The target is a DUF3253 domain-containing protein from Betaproteobacteria.

Target sequence: MDKQLVIAVAAQIRDYLSRRPHASDTAEGIHQWWICWDTTPEAISVTIAALEHLESKDLIAQWKSGNRMIWRRSVTRQSNGPALPDRMKTMGEI

Starting binder sequence: VSSSVDDLFDLAYDFTEELMEYMLKKLKKRVPNVKDASDEELDRLMTEVVKEIISQYSDDVDEEDLSIIVDNLVGKLAKYVKRKLA

In silico complex, binder last:
Amino acid sequence: MDKQLVIAVAAQIRDYLSRRPHASDTAEGIHQWWICWDTTPEAISVTIAALEHLESKDLIAQWKSGNRMIWRRSVTRQSNGPALPDRMKTMGEI
Amino acid sequence: VSSSVDDLFDLAYDFTEELMEYMLKKLKKRVPNVKDASDEELDRLMTEVVKEIISQYSDDVDEEDLSIIVDNLVGKLAKYVKRKLA
């Protein structure tokens, strides 16, 4: 998997969320609508790798909506400092 | 326990070309020369169209869910408009 390509796609996903912070979609929807492909879209595995990259940085998270797994910006309590209440910070992770 | 809100989320995620064409037609009635409108005016008008569609499914959508559905549908409509009118 081309690491530079994955990072570039991840940057487009972050840019989309900066403009529409409440947006969410399946990996297929993000692949189709959030990313600007120059010609032929890459394989969806590139988009999934980019999403997993952002997830590893706690920038995006998976949520269930009906029978779908969707991706949306990570909903963490906005950090007001180093205080990390166990109840609020850990609910979005395994 | 509202199934009409669930239907709205299904609409947002099971995005169809038929829905986008319907919304595009409503947008064109509001601004026939899409290329002449500012990005801010287009975003406002697309938001009005999307909210009109949402109201047809439910009048009881809390503001948090409304924000999610609006951002999802307006984002896709904006991309669709750019593709169709380029």

Nothing here was measured; all structures and effects on binding are a model's predictions.

## Positions 71 and 79

The first mutant, with lysine in place of the binder's Asp71 and glycine in place of Lys79, was predicted to bind far worse and had no reliable pose. Both sites lie in helix 4. Asp71 had nestled against the target's Arg20, His22 and Ala23, hydrogen-bonding to the His22 backbone. Lysine may have been repelled there, while glycine removed the side chain resting on target Trp33.

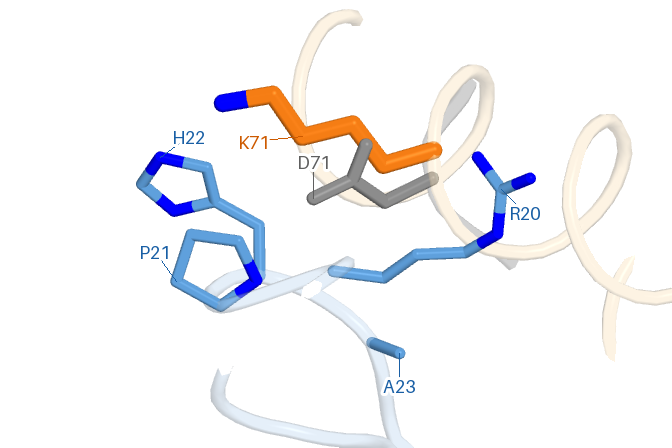
Lysine (orange) in place of Asp71 (gray), overlaid on the earlier pose beside target Arg20 and His22 (blue). The close-ups each come from a single predicted structure, whose polar contacts are dashed; the description keeps to bonds found in a majority of the models.

## Positions 71 and 80

With tryptophan in place of Asp71 and phenylalanine in place of Tyr80, predicted binding weakened. Phe80 still leaned on target Trp33. Trp71 touched only target His22, and the missing hydrogen bond and Arg20 and Ala23 contacts were the likelier cost.

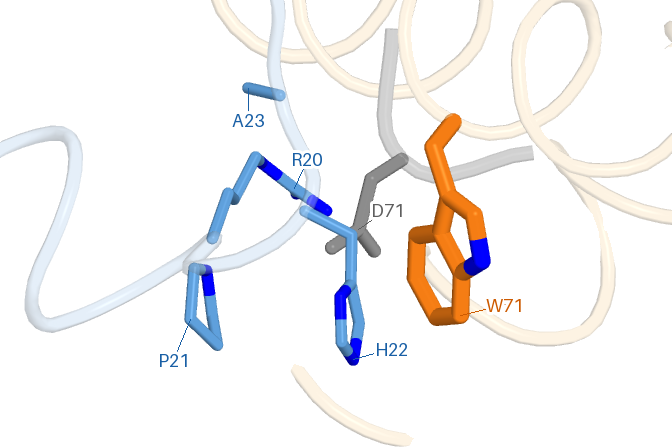
Tryptophan in place of Asp71, with target Arg20 through Ala23.

## Positions 67 and 79

Lysine in place of Ser67 and methionine in place of Lys79 brought a predicted gain, making this the working design. Lys67 kept serine's contact with target His22. Lys79 had sat near the like charge of target Arg19; neutral methionine probably eased that repulsion, while keeping target Trp33 and reaching Cys36.

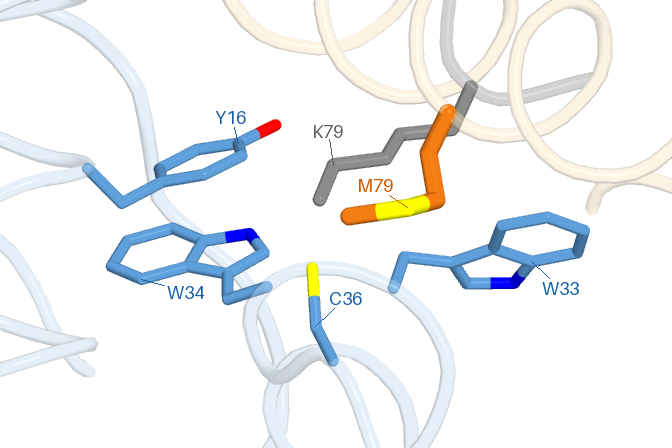
Methionine in place of Lys79, with target Tyr16, Trp33, Trp34 and Cys36.

## Positions 50 and 83

Alanine in place of Val50 and leucine in place of Arg83 looked like an improvement in the model, and both were kept. Position 50, in helix 3, had no lasting target contact. Position 83 traded a hydrogen bond to the target's Gln32 backbone and packing on Trp33 for a graze of Cys36. Binder Met79 now reached target Trp34, though Tyr80 eased off Trp33, so better nonpolar packing may have contributed.

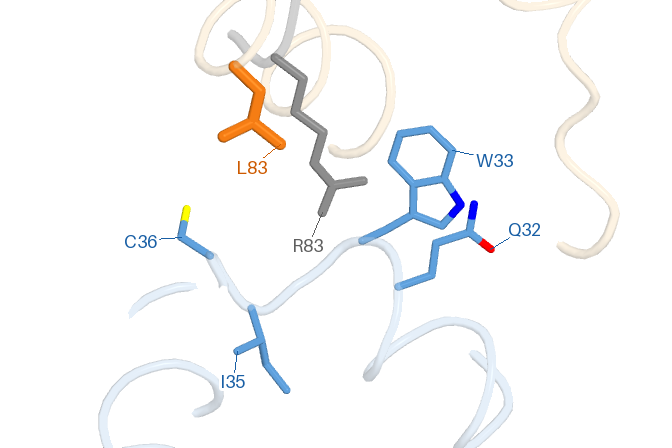
Leucine in place of Arg83, with target Gln32, Trp33 and Cys36.

## Positions 14 and 72

The modeled complex suggested that lysine in place of Asp14 and threonine in place of Asn72 left binding about the same. Threonine preserved the hydrogen bond to the target's Ser24 backbone. Lys14 turned a salt bridge with target Arg68 into a meeting of like charges, so that bridge seemed dispensable. Neither mutation was kept.

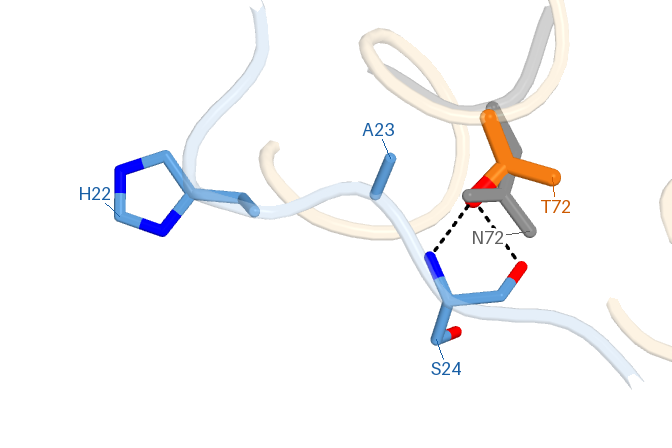
Threonine in place of Asn72, with target His22, Ala23 and Ser24.

## Positions 43 and 82

Glutamate in place of Asp43 and methionine in place of Lys82 reduced predicted affinity. Glu43, in helix 3, retained the salt bridge to target Arg20, and Met82 pressed closer to target Cys36. Binder Met79 lost target Trp34, but it had also done so in the previous, neutral mutant, leaving this result unexplained.

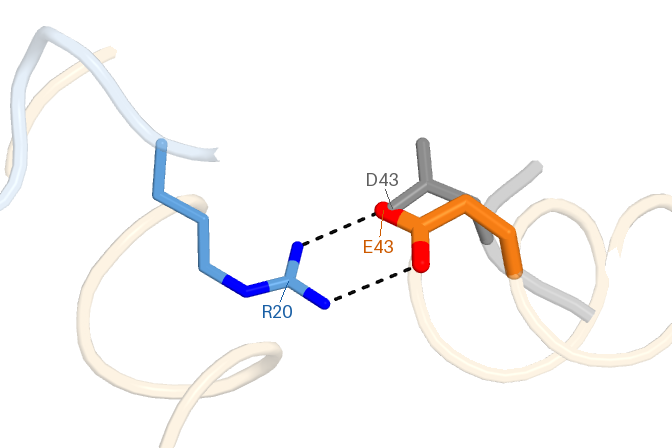
Glutamate in place of Asp43, with target Arg20.

## Positions 67 and 71

The predicted effect of tyrosine in place of Lys67 and proline in place of Asp71 was strongly unfavorable. Tyr67 left target His22 and only brushed Leu84 and Pro85. Pro71 kept target His22 but lost aspartate's hydrogen bond and other contacts, and may also have strained helix 4.

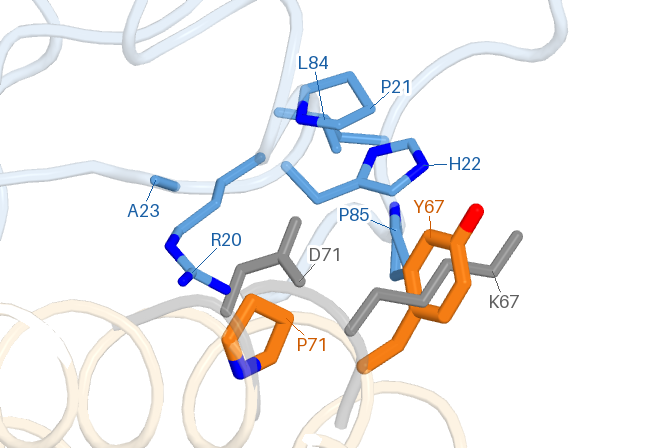
Proline in place of Asp71 and tyrosine in place of Lys67, with target Arg20, His22, Leu84 and Pro85.

## Positions 64 and 76

With tyrosine in place of Glu64 and valine in place of Lys76, modeled binding was badly impaired. Neither residue at 64 held the target. Lys76 had formed a salt bridge with target Asp25 and lain against Trp33, and short, uncharged valine did neither. The pose shifted, separating binder Asp14 from target Arg68 and binder Phe15 from target Trp33.

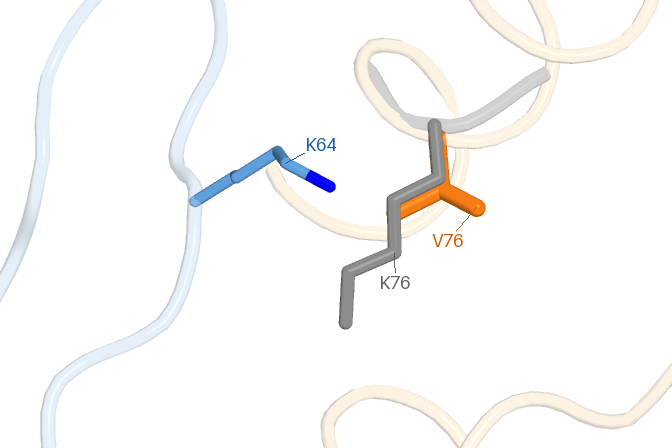
Valine in place of Lys76, with the old binder overlaid on the new pose and target Lys64 shown.

## Positions 13 and 71

Leucine in place of Tyr13 and isoleucine in place of Asp71 gave a large predicted loss, with no dependable pose. Tyr13, in helix 1, had hydrogen-bonded to target Ser24 and packed against it, Asp25, Arg68 and Ile70. Neither new side chain can hydrogen-bond, so two anchors probably went at once.

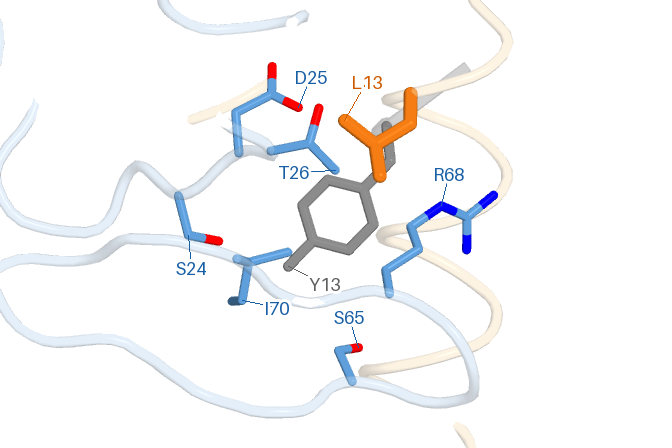
Leucine in place of Tyr13, overlaid on the earlier pose beside target Ser24, Asp25, Arg68 and Ile70.

## Positions 67 and 80

Glutamate in place of Lys67 and lysine in place of Tyr80 looked like a big step backward in the model, which could not place the binder with confidence. Lys67 had rested on target His22, while Tyr80 only grazed target Trp33. Either the charge reversal or the loss of a ring that perhaps supported the binder's fold could have been responsible.

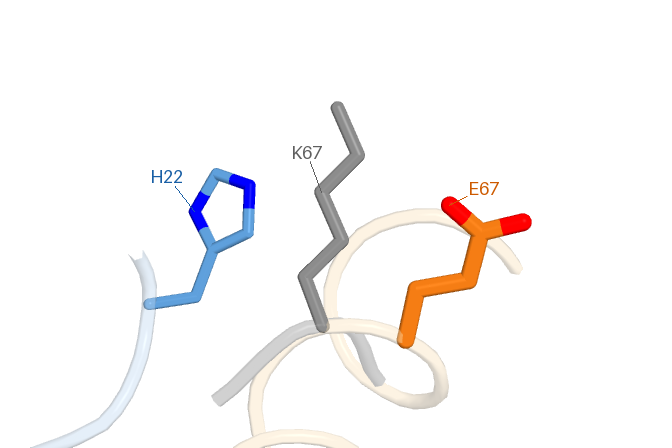
Glutamate in place of Lys67, overlaid on the earlier pose beside target His22.

## Positions 15 and 76

The model suggested that methionine in place of Phe15 and arginine in place of Lys76 loosened binding. Arginine kept both the salt bridge to target Asp25 and the contact with Trp33. Met15, in the loop after helix 1, let go of that tryptophan, hinting that an aromatic ring suited the spot better.

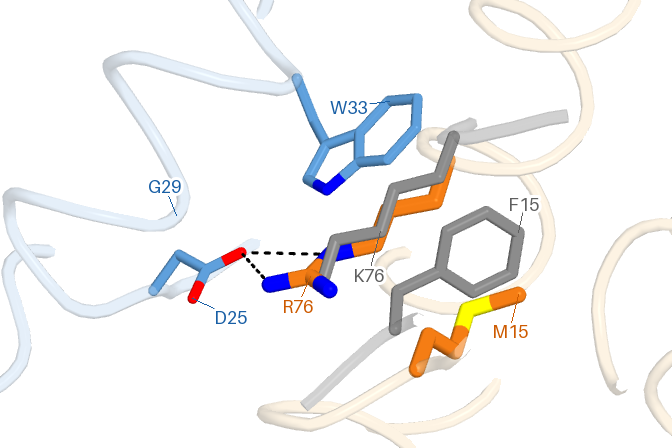
Arginine in place of Lys76 and methionine in place of Phe15, with target Asp25, Gly29 and Trp33.

## Positions 75 and 76

Phenylalanine in place of Gly75 and threonine in place of Lys76 sharply reduced predicted affinity, and no trustworthy pose emerged. Gly75 had just touched target Tyr16 and Arg20, where a ring may not fit. Threonine, like valine earlier, lacked the charge to pair with target Asp25.

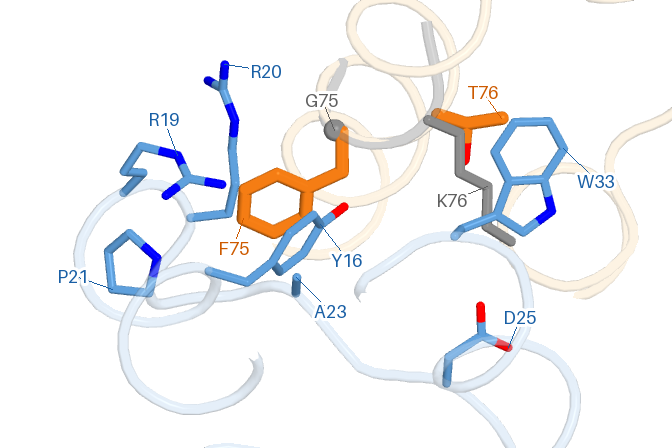
Phenylalanine in place of Gly75 and threonine in place of Lys76, overlaid on the earlier pose near target Tyr16, Arg20, Asp25 and Trp33.

## Positions 64 and 74

The predicted effect of methionine in place of Glu64 and alanine in place of Val74 was unfavorable. Met64 picked up a faint contact with target His22, and Ala74 skimmed target Arg20 as valine had. Such small differences did not account for the decline.

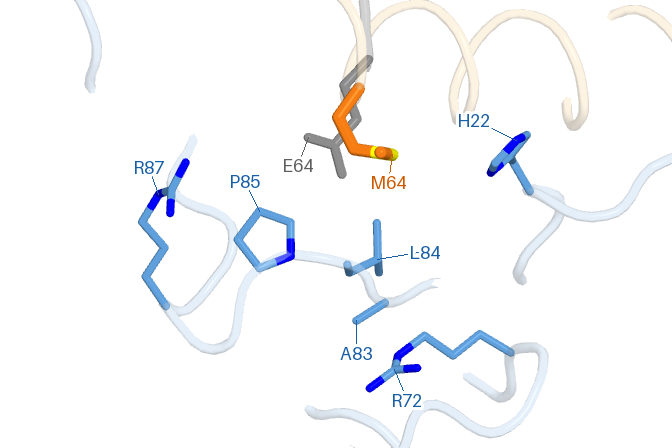
Methionine in place of Glu64, with target His22, Arg72, Leu84 and Pro85.

## Positions 13 and 68

With phenylalanine in place of Tyr13 and valine in place of Ile68, computed binding fell steeply. Phe13 still packed against target Asp25, Arg68 and Ile70 but, lacking a hydroxyl, lost Ser24 and its hydrogen bond. Val68 gave up only a glancing contact with target Arg72, making the hydroxyl the main suspect.

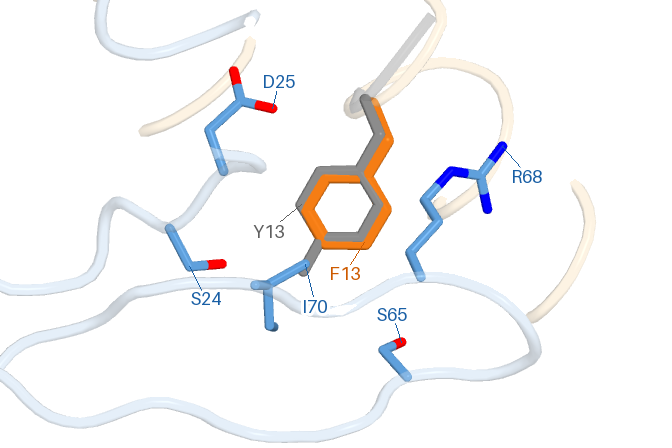
Phenylalanine in place of Tyr13, with target Ser24, Asp25, Arg68 and Ile70.

## Positions 13 and 67

Phenylalanine in place of Tyr13, now with arginine in place of Lys67, produced a large predicted loss. Arg67 kept lysine's charge and its contact with target His22, while Phe13 again lost target Ser24. The repeat strengthened the case for the hydroxyl, although that mutation was never tested alone.

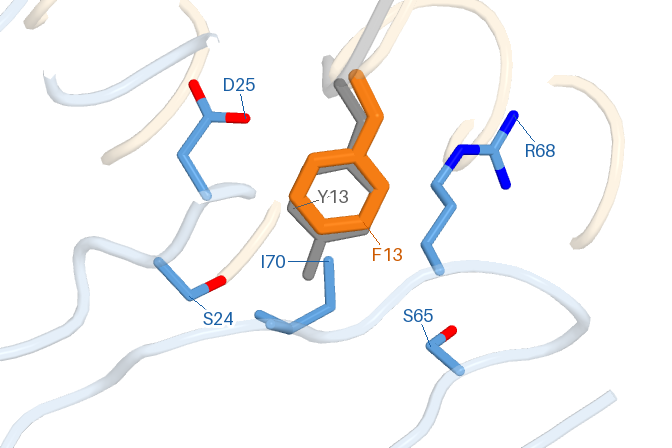
Phenylalanine in place of Tyr13 in this mutant, with target Ser24, Asp25, Arg68 and Ile70.

## Positions 20 and 61

Leucine in place of Met20 and isoleucine in place of Val61 looked like a step forward in the model, and this became the working design. Neither original residue had steadily touched the target. Leu20, in helix 2, now brushed target Trp33, Ile61 stayed clear in its loop, and binder Met79 gained target Tyr16. Subtle repacking of the binder may have helped.

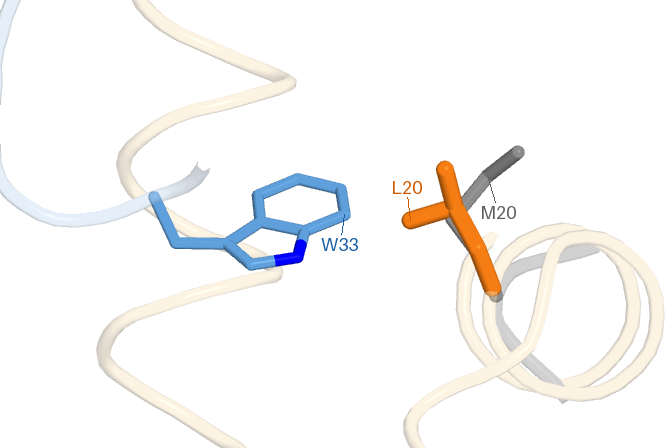
Leucine in place of Met20, with target Trp33.

## Positions 12 and 75

The model suggested that lysine in place of Ala12 and leucine in place of Gly75 greatly loosened binding, leaving the pose unresolved. Ala12 had lightly touched target Asp25, and Gly75 target Tyr16 and Arg20. Either larger side chain may have crowded the interface, as was suspected for Phe75.

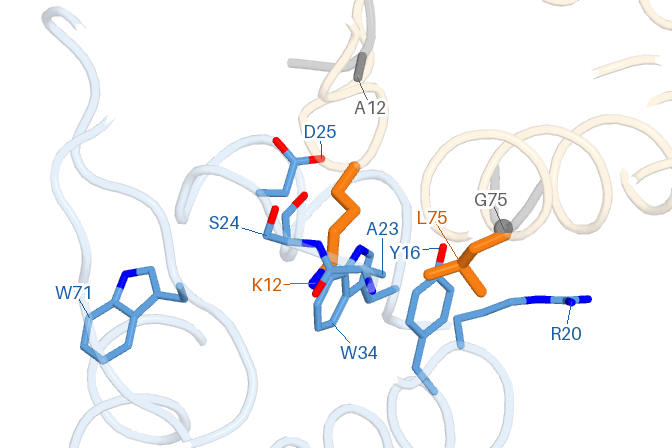
Leucine in place of Gly75 and lysine in place of Ala12, overlaid on the earlier pose near target Tyr16, Arg20 and Asp25.

## What the target wants

The best design carried Leu20, Ala50, Ile61, Lys67, Met79 and Leu83. It was predicted to bind far better than the starting binder, with a confidently modeled interface.

Final binder sequence: VSSSVDDLFDLAYDFTEELLEYMLKKLKKRVPNVKDASDEELDRLMTEVAKEIISQYSDDIDEEDLKIIVDNLVGKLAMYVKLKLA

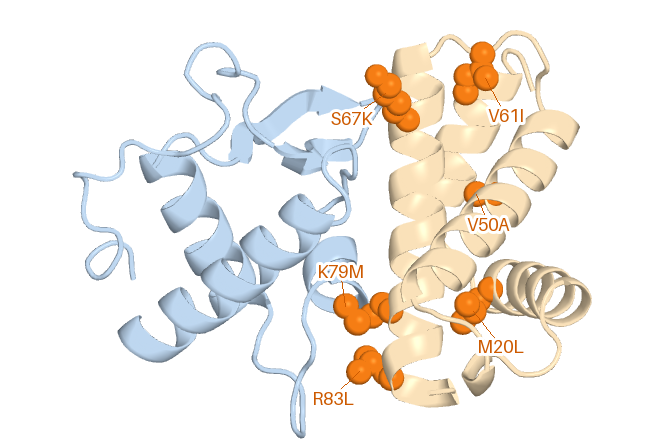
The final complex, with the target pale blue, the binder pale orange and mutated side chains as orange spheres.

Mutations came in pairs, so individual roles remain inferences. The predictions favor a polar grip on the target's loop from Arg20 to Asp25: binder Tyr13 with its hydroxyl on Ser24, Asp71 against Arg20 and His22, and a long, positive side chain at 76 for Asp25. In support, binder Lys67 rested on target His22, asparagine or threonine at 72 bonded to the target's Ser24 backbone, and binder Asp10 and Asp43 paired with target Arg68 and Arg20, respectively.

Around the target's Tyr16, Trp33, Trp34 and Cys36, the predictions favor nonpolar binder side chains: aromatic Phe15, flexible Met79 and Leu83. They argue against replacing the binder's Tyr13 or Asp71, removing the charge at 76, or adding bulk at Gly75.